Designing a helical minibinder for a bacterial Fido domain

The site on this bacterial Fido domain-containing protein posed a problem of mixed chemistry. Its helices and loops placed greasy side chains beside charged groups and exposed backbone, and a two-helix binder of 66 residues had to fit both kinds of surface. All structures and outcomes here came from computer prediction, and none was tested by experiment.

Target sequence: MALGGSRTSNKNIGVDWVGIPVELRVLVDDLRYQLKNKSYPLDELAVRFHHRLVAVHPFVNGNGRHARLMTDILLLSQGEKRFSWGRAEDLIVKSPVRKKYISALRAADKLDYAPLLTFVKER

Starting binder: MEDEREEYEEAIREKMEALTEAFMKKMLKELKEGIDIDKILDAMLDHIYELNYISYTIMYEYELRQ

Folding the sequences together gives this model.
Amino acid sequence: MALGGSRTSNKNIGVDWVGIPVELRVLVDDLRYQLKNKSYPLDELAVRFHHRLVAVHPFVNGNGRHARLMTDILLLSQGEKRFSWGRAEDLIVKSPVRKKYISALRAADKLDYAPLLTFVKER
Amino acid sequence: MEDEREEYEEAIREKMEALTEAFMKKMLKELKEGIDIDKILDAMLDHIYELNYISYTIMYEYELRQ
Repeated sequence: MALGGSRTSNKNIGVDWVGIPVELRVLVDDLRYQLKNKSYPLDELAVRFHHRLVAVHPFVNGNGRHARLMTDILLLSQGEKRFSWGRAEDLIVKSPVRKKYISALRAADKLDYAPLLTFVKER
Repeated sequence: MEDEREEYEEAIREKMEALTEAFMKKMLKELKEGIDIDKILDAMLDHIYELNYISYTIMYEYELRQ
């Protein structure tokens, strides 16, 4: 399980061409299996997918924003509304809402998804 | 201060934003048309692969020039 990605950056700037693409494939294969088998309620499945994609950290920057968009596509594909993401406009600028989101991701790093599940549906 | 690094990071953001916008537009259209979930997931993986490749190759090119 990913530890937030910073420890694996001990590889410095060296590109791990095999590692990230393999992790991305496993992530999507797991999602396909979990959807097919209804392994989790959809909202929980979506937050688990979101967290894993952020943790893979496939890009130099913009990973959080991109992962939120991918999660919204997943939800829409299943006939559900996009998450509110704690009123998404606040996640780019330093704010109490952004702090809550980051804290929820840290909890998910420890396999506690409840804060993230609450955050994405905040109303 | 090396403004050059910021130029490469901005180029990455611009490419990522354009490709993501195109992907979102395509997926929203195909969702209305009833696309199969397996095809959505395949397209999503291909999209993420493309962004991963572009993001790191641009930054790698920058680092080679240092």

Each round altered the working design, the best sequence so far, and was compared with it. Changes were carried forward only where stated.

Round 1. With Phe23→Leu and Leu41→Lys, the binder ranked far worse, and no reliable bound structure emerged. Phe23, in the first helix, had rested on target Met70, and Leu41, in the second, on target Leu31 and Arg32. Lysine plausibly brought an unwelcome positive charge beside that arginine, although the smaller side chain at 23 may also have mattered.

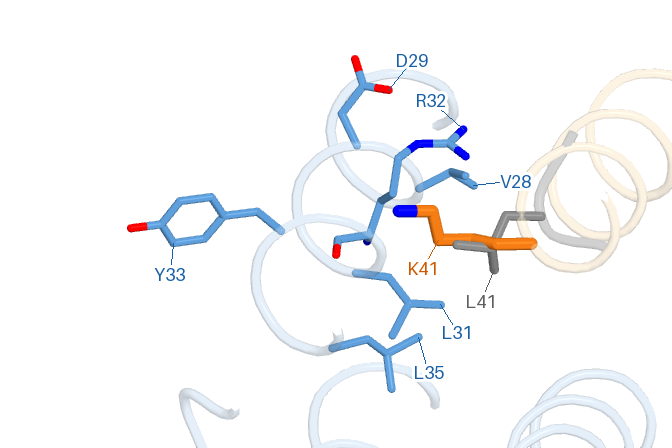
Leu41→Lys, overlaid on the earlier pose near target Leu31 and Arg32, with the old side chain gray, the new one orange and target residues blue. Dashes in these pictures mark polar contacts in a single prediction; the text goes by what most predictions agree on, which may be fewer bonds.

Round 2. Tyr56→Gln and Glu63→Leu, both late in the second helix, left the ranking about level. Tyr56 had covered target Phe59 and Val60, whereas glutamine leaned on target Trp17. Position 63 made no lasting contact in either form. An aromatic ring at 56 therefore seemed dispensable.

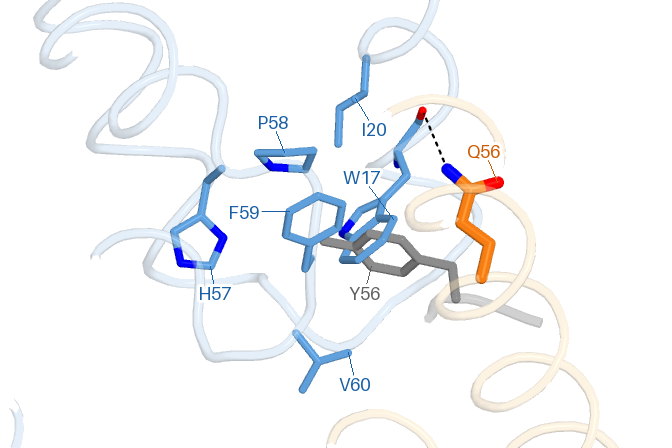
Tyr56→Gln beside target Trp17, Phe59 and Val60.

Round 3. Met16→Asn with Met44→Tyr scored far below the working design. Asn16 lost the hold that methionine had on target Phe59. Met44 had nestled among target Phe49, Met70 and Ile73; tyrosine kept Met70 but turned toward Leu53 and hydrogen-bonded to His66. The binder shifted, pulling Met24 and Met27 off target Ile73, perhaps because a rigid ring could not fit where a flexible chain had.

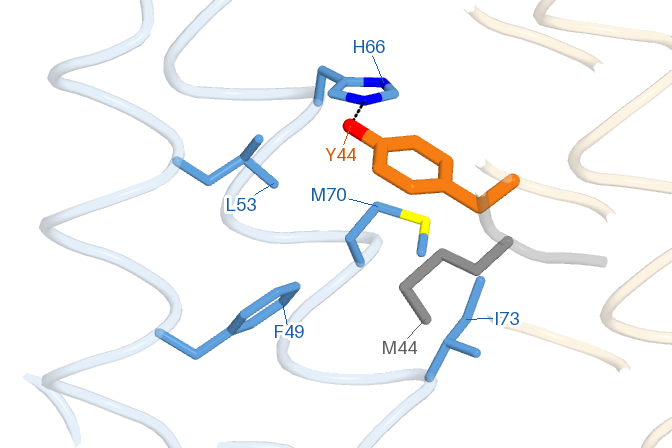
Met44→Tyr among target Phe49, Leu53, His66, Met70 and Ile73.

Round 4. After Met44→Glu and Tyr56→Ser, predicted affinity fell sharply. Glutamate hydrogen-bonded to target His66 but left Phe49 and Ile73, while serine found no stable partner. The binder moved again, and its His47 lost target His66 and Met70. A new hydrogen bond probably could not repay the cost of placing a charge in a greasy pocket.

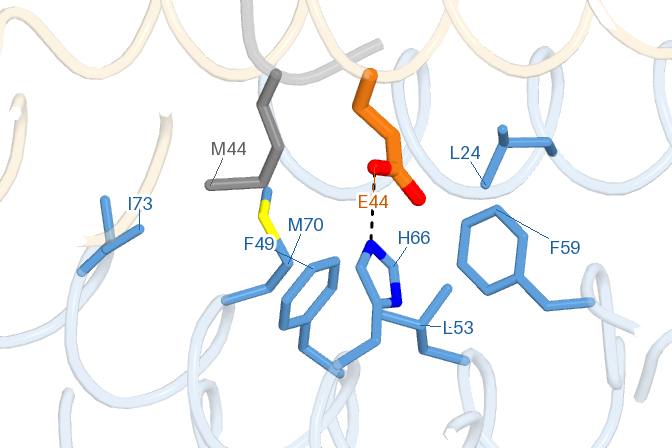
Met44→Glu near target Phe49, His66, Met70 and Ile73.

Round 5. Arg13→Leu and Glu63→Leu made no appreciable difference to the ranking. Leu13 settled against target Asn61, which arginine had only grazed, and Leu63 reached target Ile13. Extra hydrophobic contact at the edge of the site apparently counted for little.

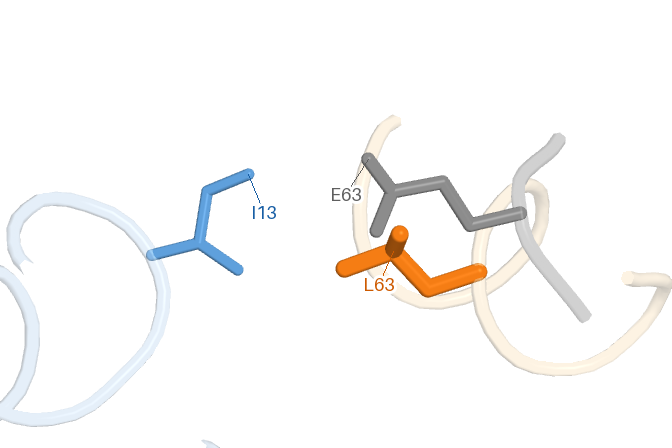
Glu63→Leu next to target Ile13.

Round 6. The variant carrying Met44→Ile and Leu45→Phe underperformed in silico. Short, branched isoleucine lost target Phe49 and only skimmed Met70 and Ile73, suggesting that this pocket needed methionine's reach. Phe45 kept leucine's partners, target Leu24, Arg25 and Val28, but its bulk may have disturbed binder Tyr49, which lost target Leu24 and a hydrogen bond to the backbone of Pro21.

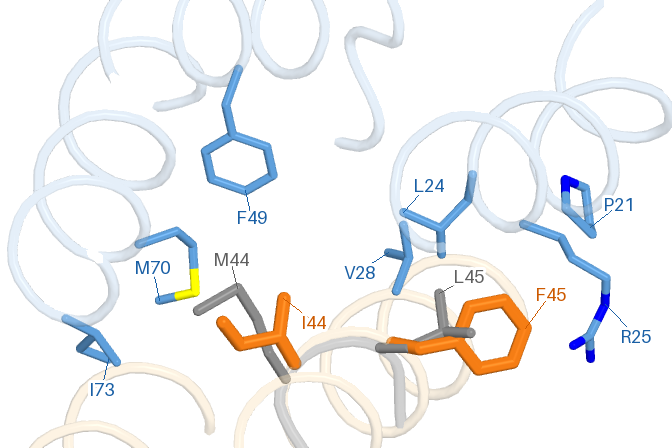
Met44→Ile and Leu45→Phe facing target Leu24, Arg25, Val28, Phe49, Met70 and Ile73.

Round 7. Met16→Gln and Leu31→Ile, both in the first helix, ranked better and became part of the working design. Glutamine preserved the contact with target Phe59 while its amide added a hydrogen bond to the backbone of Asn61. Isoleucine retained target Leu76 and Ser77 and also reached Ile73. Either addition could have helped, and their shares could not be separated.

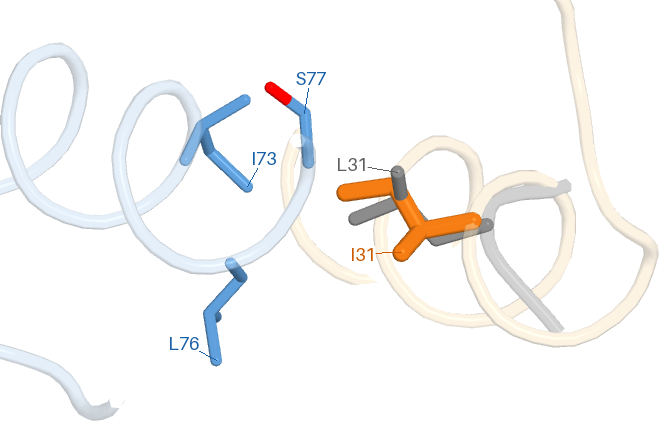
Leu31→Ile against target Ile73, Leu76 and Ser77.

Round 8. Glu9→Leu with Ile31→Val scored about the same as the new working design. Position 9 only brushed target Val60 and Asn61, before and after. Valine, one carbon shorter than isoleucine, held target Leu76 and Ser77 but gave up Ile73, so that contact did not appear essential.

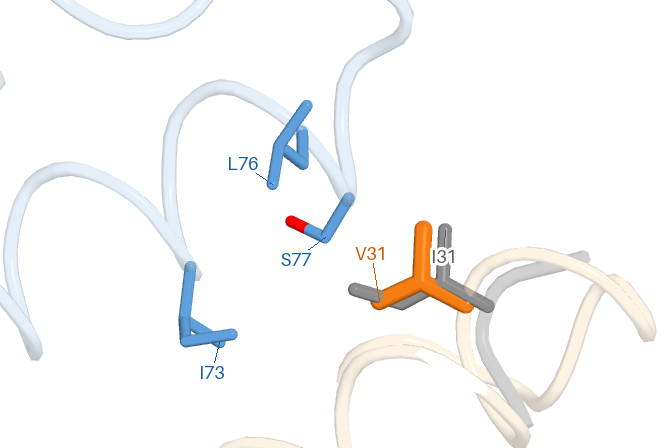
Ile31→Val beside target Ile73, Leu76 and Ser77.

Round 9. Leu41→Gln and Tyr56→Trp underperformed badly in silico. Glutamine hydrogen-bonded to target Arg32 but abandoned target Leu31. Tryptophan kept target Phe59 and Val60, trading Val15 for Trp17 and a hydrogen bond to the backbone of Pro58. Binder Ile37 also came off target Leu35. Lost hydrophobic packing at 41 was a likely cause, though the larger ring at 56 could have contributed.

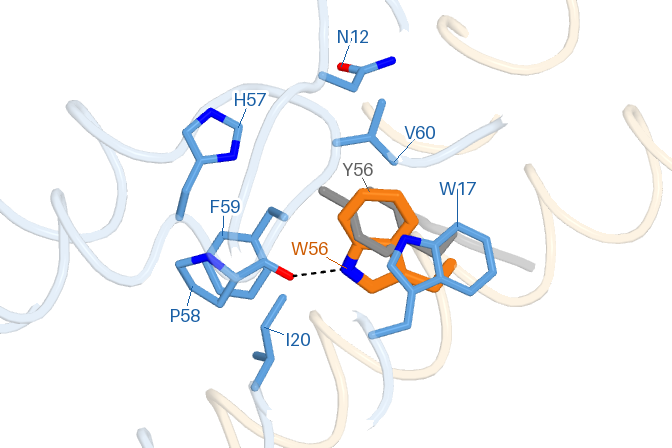
Tyr56→Trp near target Trp17, Pro58, Phe59 and Val60.

Round 10. Predicted affinity held steady with Gln16→Asn and Leu41→Ile. Isoleucine maintained the packing on target Leu31 and Arg32 and added Val28, consistent with position 41 needing a nonpolar side chain. The shorter Asn16 lost the bond to target Asn61 and scarcely met Phe59, although binder Glu9 now bonded to Asn61. Tolerance of Asn16 here pointed to Tyr44 as the likelier problem in round 3.

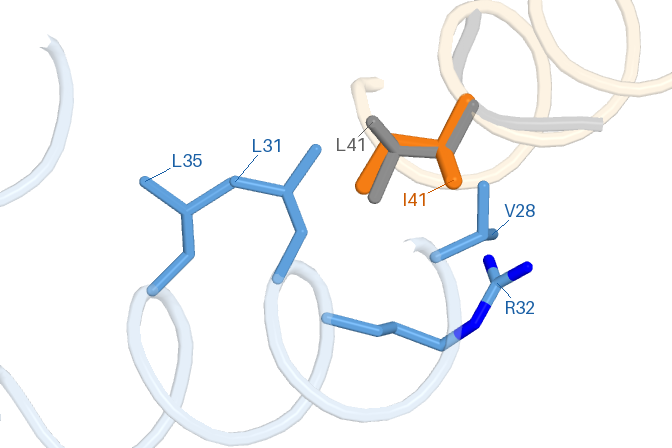
Leu41→Ile against target Val28, Leu31 and Arg32.

Round 11. Ile31→Phe and Ile48→Leu ranked roughly level with the working design. Phe31 stayed on target Leu76 and Ser77 but missed Ile73. Leu48 kept target Leu24 and Leu53, exchanging Pro58, Phe59 and His66 for Met70. Binder Gln16 and His47 also lost their hydrogen bonds, and the contacts did not explain why these losses cost so little.

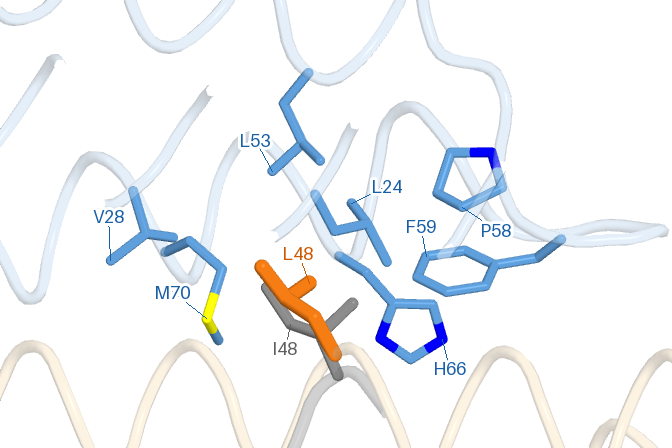
Ile48→Leu among target Leu24, Leu53, Pro58, Phe59, His66 and Met70.

Round 12. Gln16→Leu together with Asn52→Ser scored neither clearly above nor below the working design. Leucine touched target Phe59 but had no polar group for Asn61, which binder Glu9 picked up instead. Serine's hydroxyl took over asparagine's hydrogen bond to the backbone of target Pro58, suggesting that either small polar residue could serve at 52.

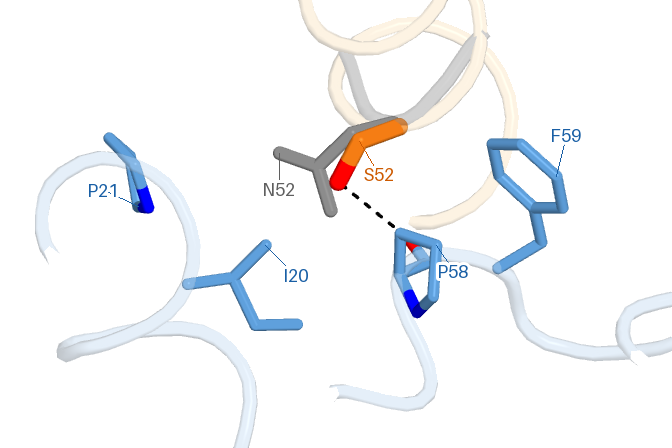
Asn52→Ser beside target Pro58 and Phe59.

Round 13. The pairing of Gln16→Leu with Leu51→Ile ranked worse. Leu16 again kept target Phe59 without bonding to Asn61, and Ile51 retained target Phe59 but lost His66. Since Leu16 had just been tolerated, suspicion fell on isoleucine, whose branching near the backbone can suit a helix less well. Lost His66 contact was an incomplete explanation, because it had also disappeared in rounds 10 and 12.

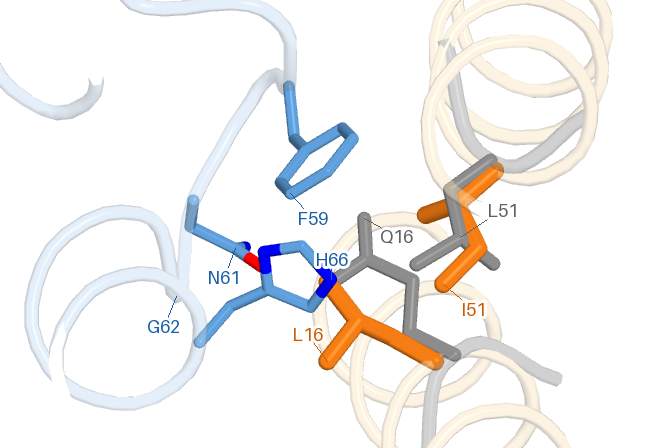
Gln16→Leu and Leu51→Ile around target Phe59, Asn61 and His66.

Round 14. Predicted affinity fell with Asp42→His and His47→Ile. Asp42 had formed a salt bridge with target Arg32, which histidine did not replace. His47 had hydrogen-bonded to target His66 and lain against Met70, while isoleucine hardly reached either. Binder Met44 also slipped off target Phe49. Both changes removed well-matched polar partners, so either could have been responsible.

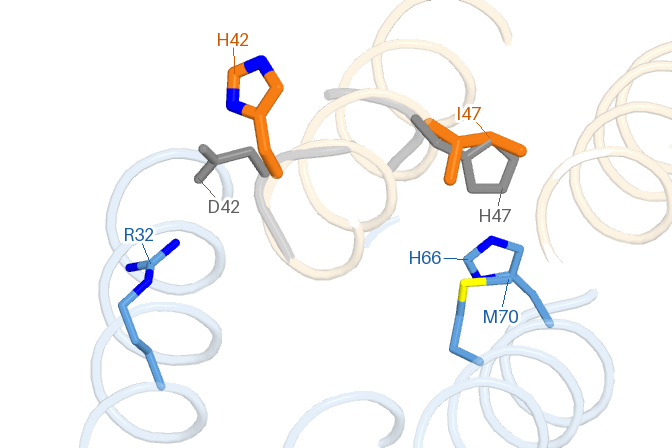
Asp42→His and His47→Ile near target Arg32, His66 and Met70.

Round 15. Ile37→Val and Tyr60→Trp left predicted affinity essentially unchanged. At the start of the second helix, valine weakened the contact with target Leu35. Toward the other end, tryptophan reached target Trp17, where tyrosine had lacked a consistent partner. The effects could have cancelled, or both could have been small.

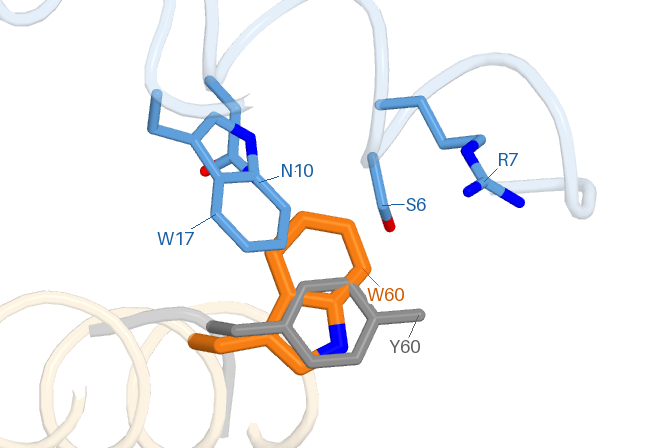
Tyr60→Trp near target Trp17.

Round 16. Glu4→Leu with Ile37→Val also ranked about the same. Position 4 made no sustained target contact as either residue, and Val37 again merely skirted target Leu35, Ser77 and Gln78. This suggested that shortening position 37 cost little, and hence that Trp60 had added little.

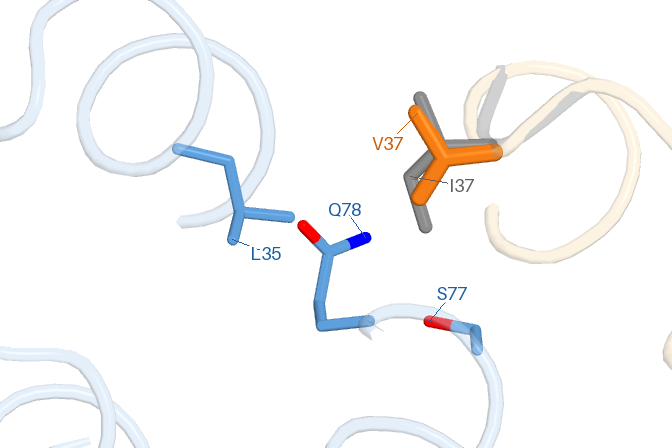
Ile37→Val beside target Leu35, Ser77 and Gln78.

Round 17. Leu28→Met and Glu63→Tyr performed on a par with the working design in silico. In the first helix, the longer methionine left target Ile73 for Leu76 and Arg82. Tyr63 lay against target Ile13, which glutamate had only approached. As with leucine at 63, covering this outlying residue brought no evident benefit.

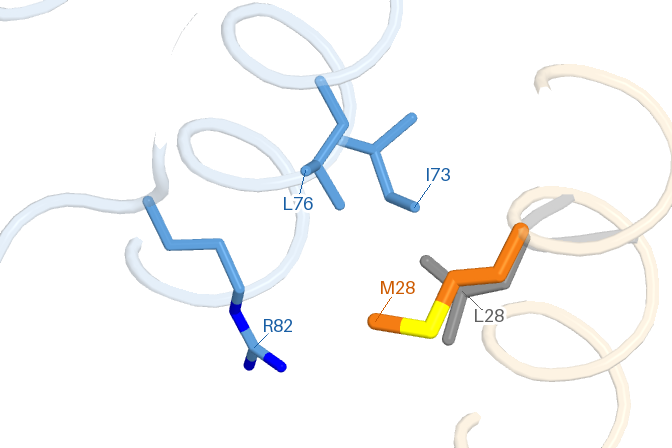
Leu28→Met near target Ile73, Leu76 and Arg82.

Round 18. With Arg13→Asp and Ser55→Asn, predicted affinity rose, and both changes entered the working design. Asparagine kept serine's contact with target Phe59 and its hydrogen bond to the backbone of Val60, while extending to Trp17. Asp13, like arginine, only grazed target Asn61, but nearby binder Glu9 gained a hydrogen bond to Asn61 and packing on Val60. Binder Asn52 moved from target Phe59 to Trp17. A closer fit around this loop was a plausible reason, though neither change was tested alone.

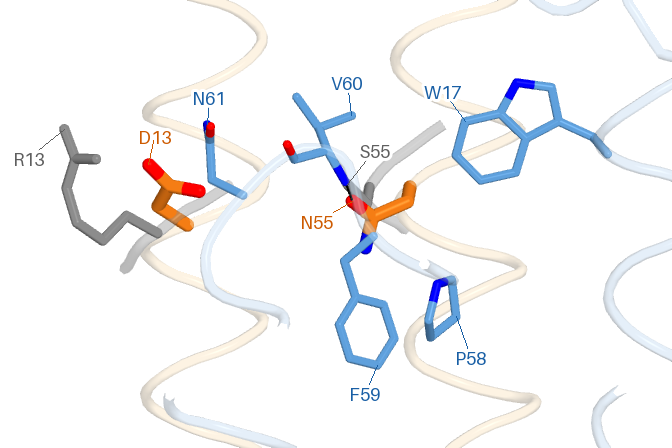
Ser55→Asn and Arg13→Asp around target Trp17, Phe59, Val60 and Asn61.

Round 19. Arg5→Ala with Leu41→Gln ranked far worse, and the prediction gave no trustworthy placement for the binder. Arg5 had made no regular target contact, whereas Leu41 had lain against target Leu31 and Arg32. Together with rounds 1 and 9, this implicated a polar side chain at 41 as the probable cause.

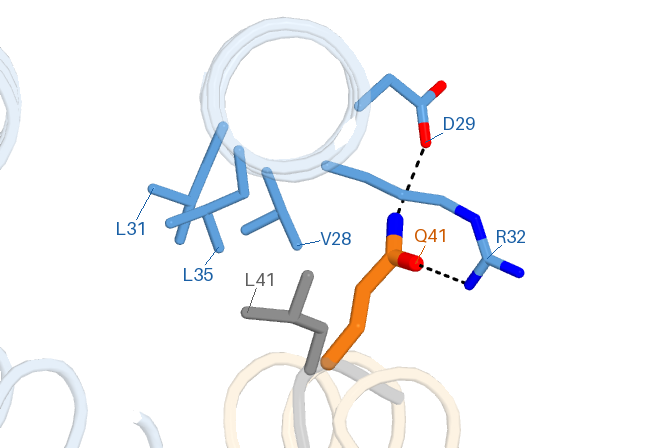
Leu41→Gln near target Val28, Leu31 and Arg32.

The best design overall came from round 18 and carried Arg13→Asp, Met16→Gln, Leu31→Ile and Ser55→Asn. It ranked far better than the starting binder, and its interface was predicted with confidence.

Final binder: MEDEREEYEEAIDEKQEALTEAFMKKMLKEIKEGIDIDKILDAMLDHIYELNYINYTIMYEYELRQ

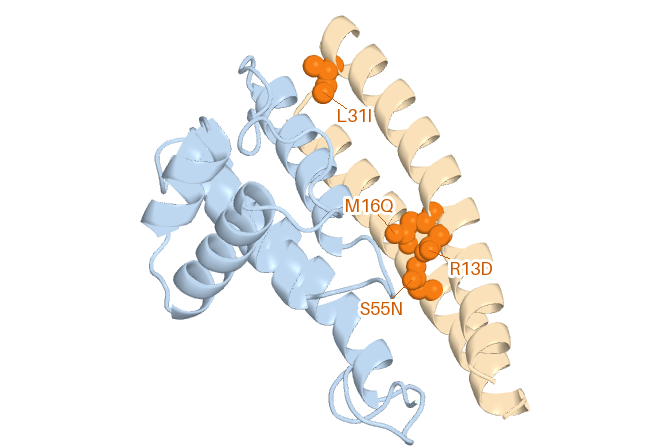
The final complex, with the target pale blue, the binder pale orange and side chains that differ from the start shown as orange spheres.

For this target, the predictions favored a hydrophobic core built on the binder's second helix. Position 41 called for leucine or isoleucine against target Leu31 and Arg32, and position 44 for flexible methionine among target Phe49, Met70 and Ile73. Binder Leu45, Ile48 and Leu51 extended this surface, while Phe23, Met24, Met27 and Ile31 covered the target helix running from Leu69 to Ser77. Positions 31 and 48 accepted other nonpolar residues.

Around that core, the predictions favored polar side chains with specific partners: binder Asp38 and Asp42 with target Arg32, His47 with target His66, and Tyr49 with the backbone of target Pro21. Along the target loop from Pro58 to Asn61, binder Gln16, Asn52 and Asn55 combined packing with hydrogen bonds to exposed backbone, joined by Glu9 at Asn61.

The changes to avoid, each seen only alongside another, were lysine or glutamine at 41 and tyrosine, glutamate or isoleucine at 44. Isoleucine at 51 and the joint loss of Asp42 and His47 were also disfavored. Added hydrophobic surface at peripheral positions 4, 9, 13, 60 and 63 brought no clear predicted gain.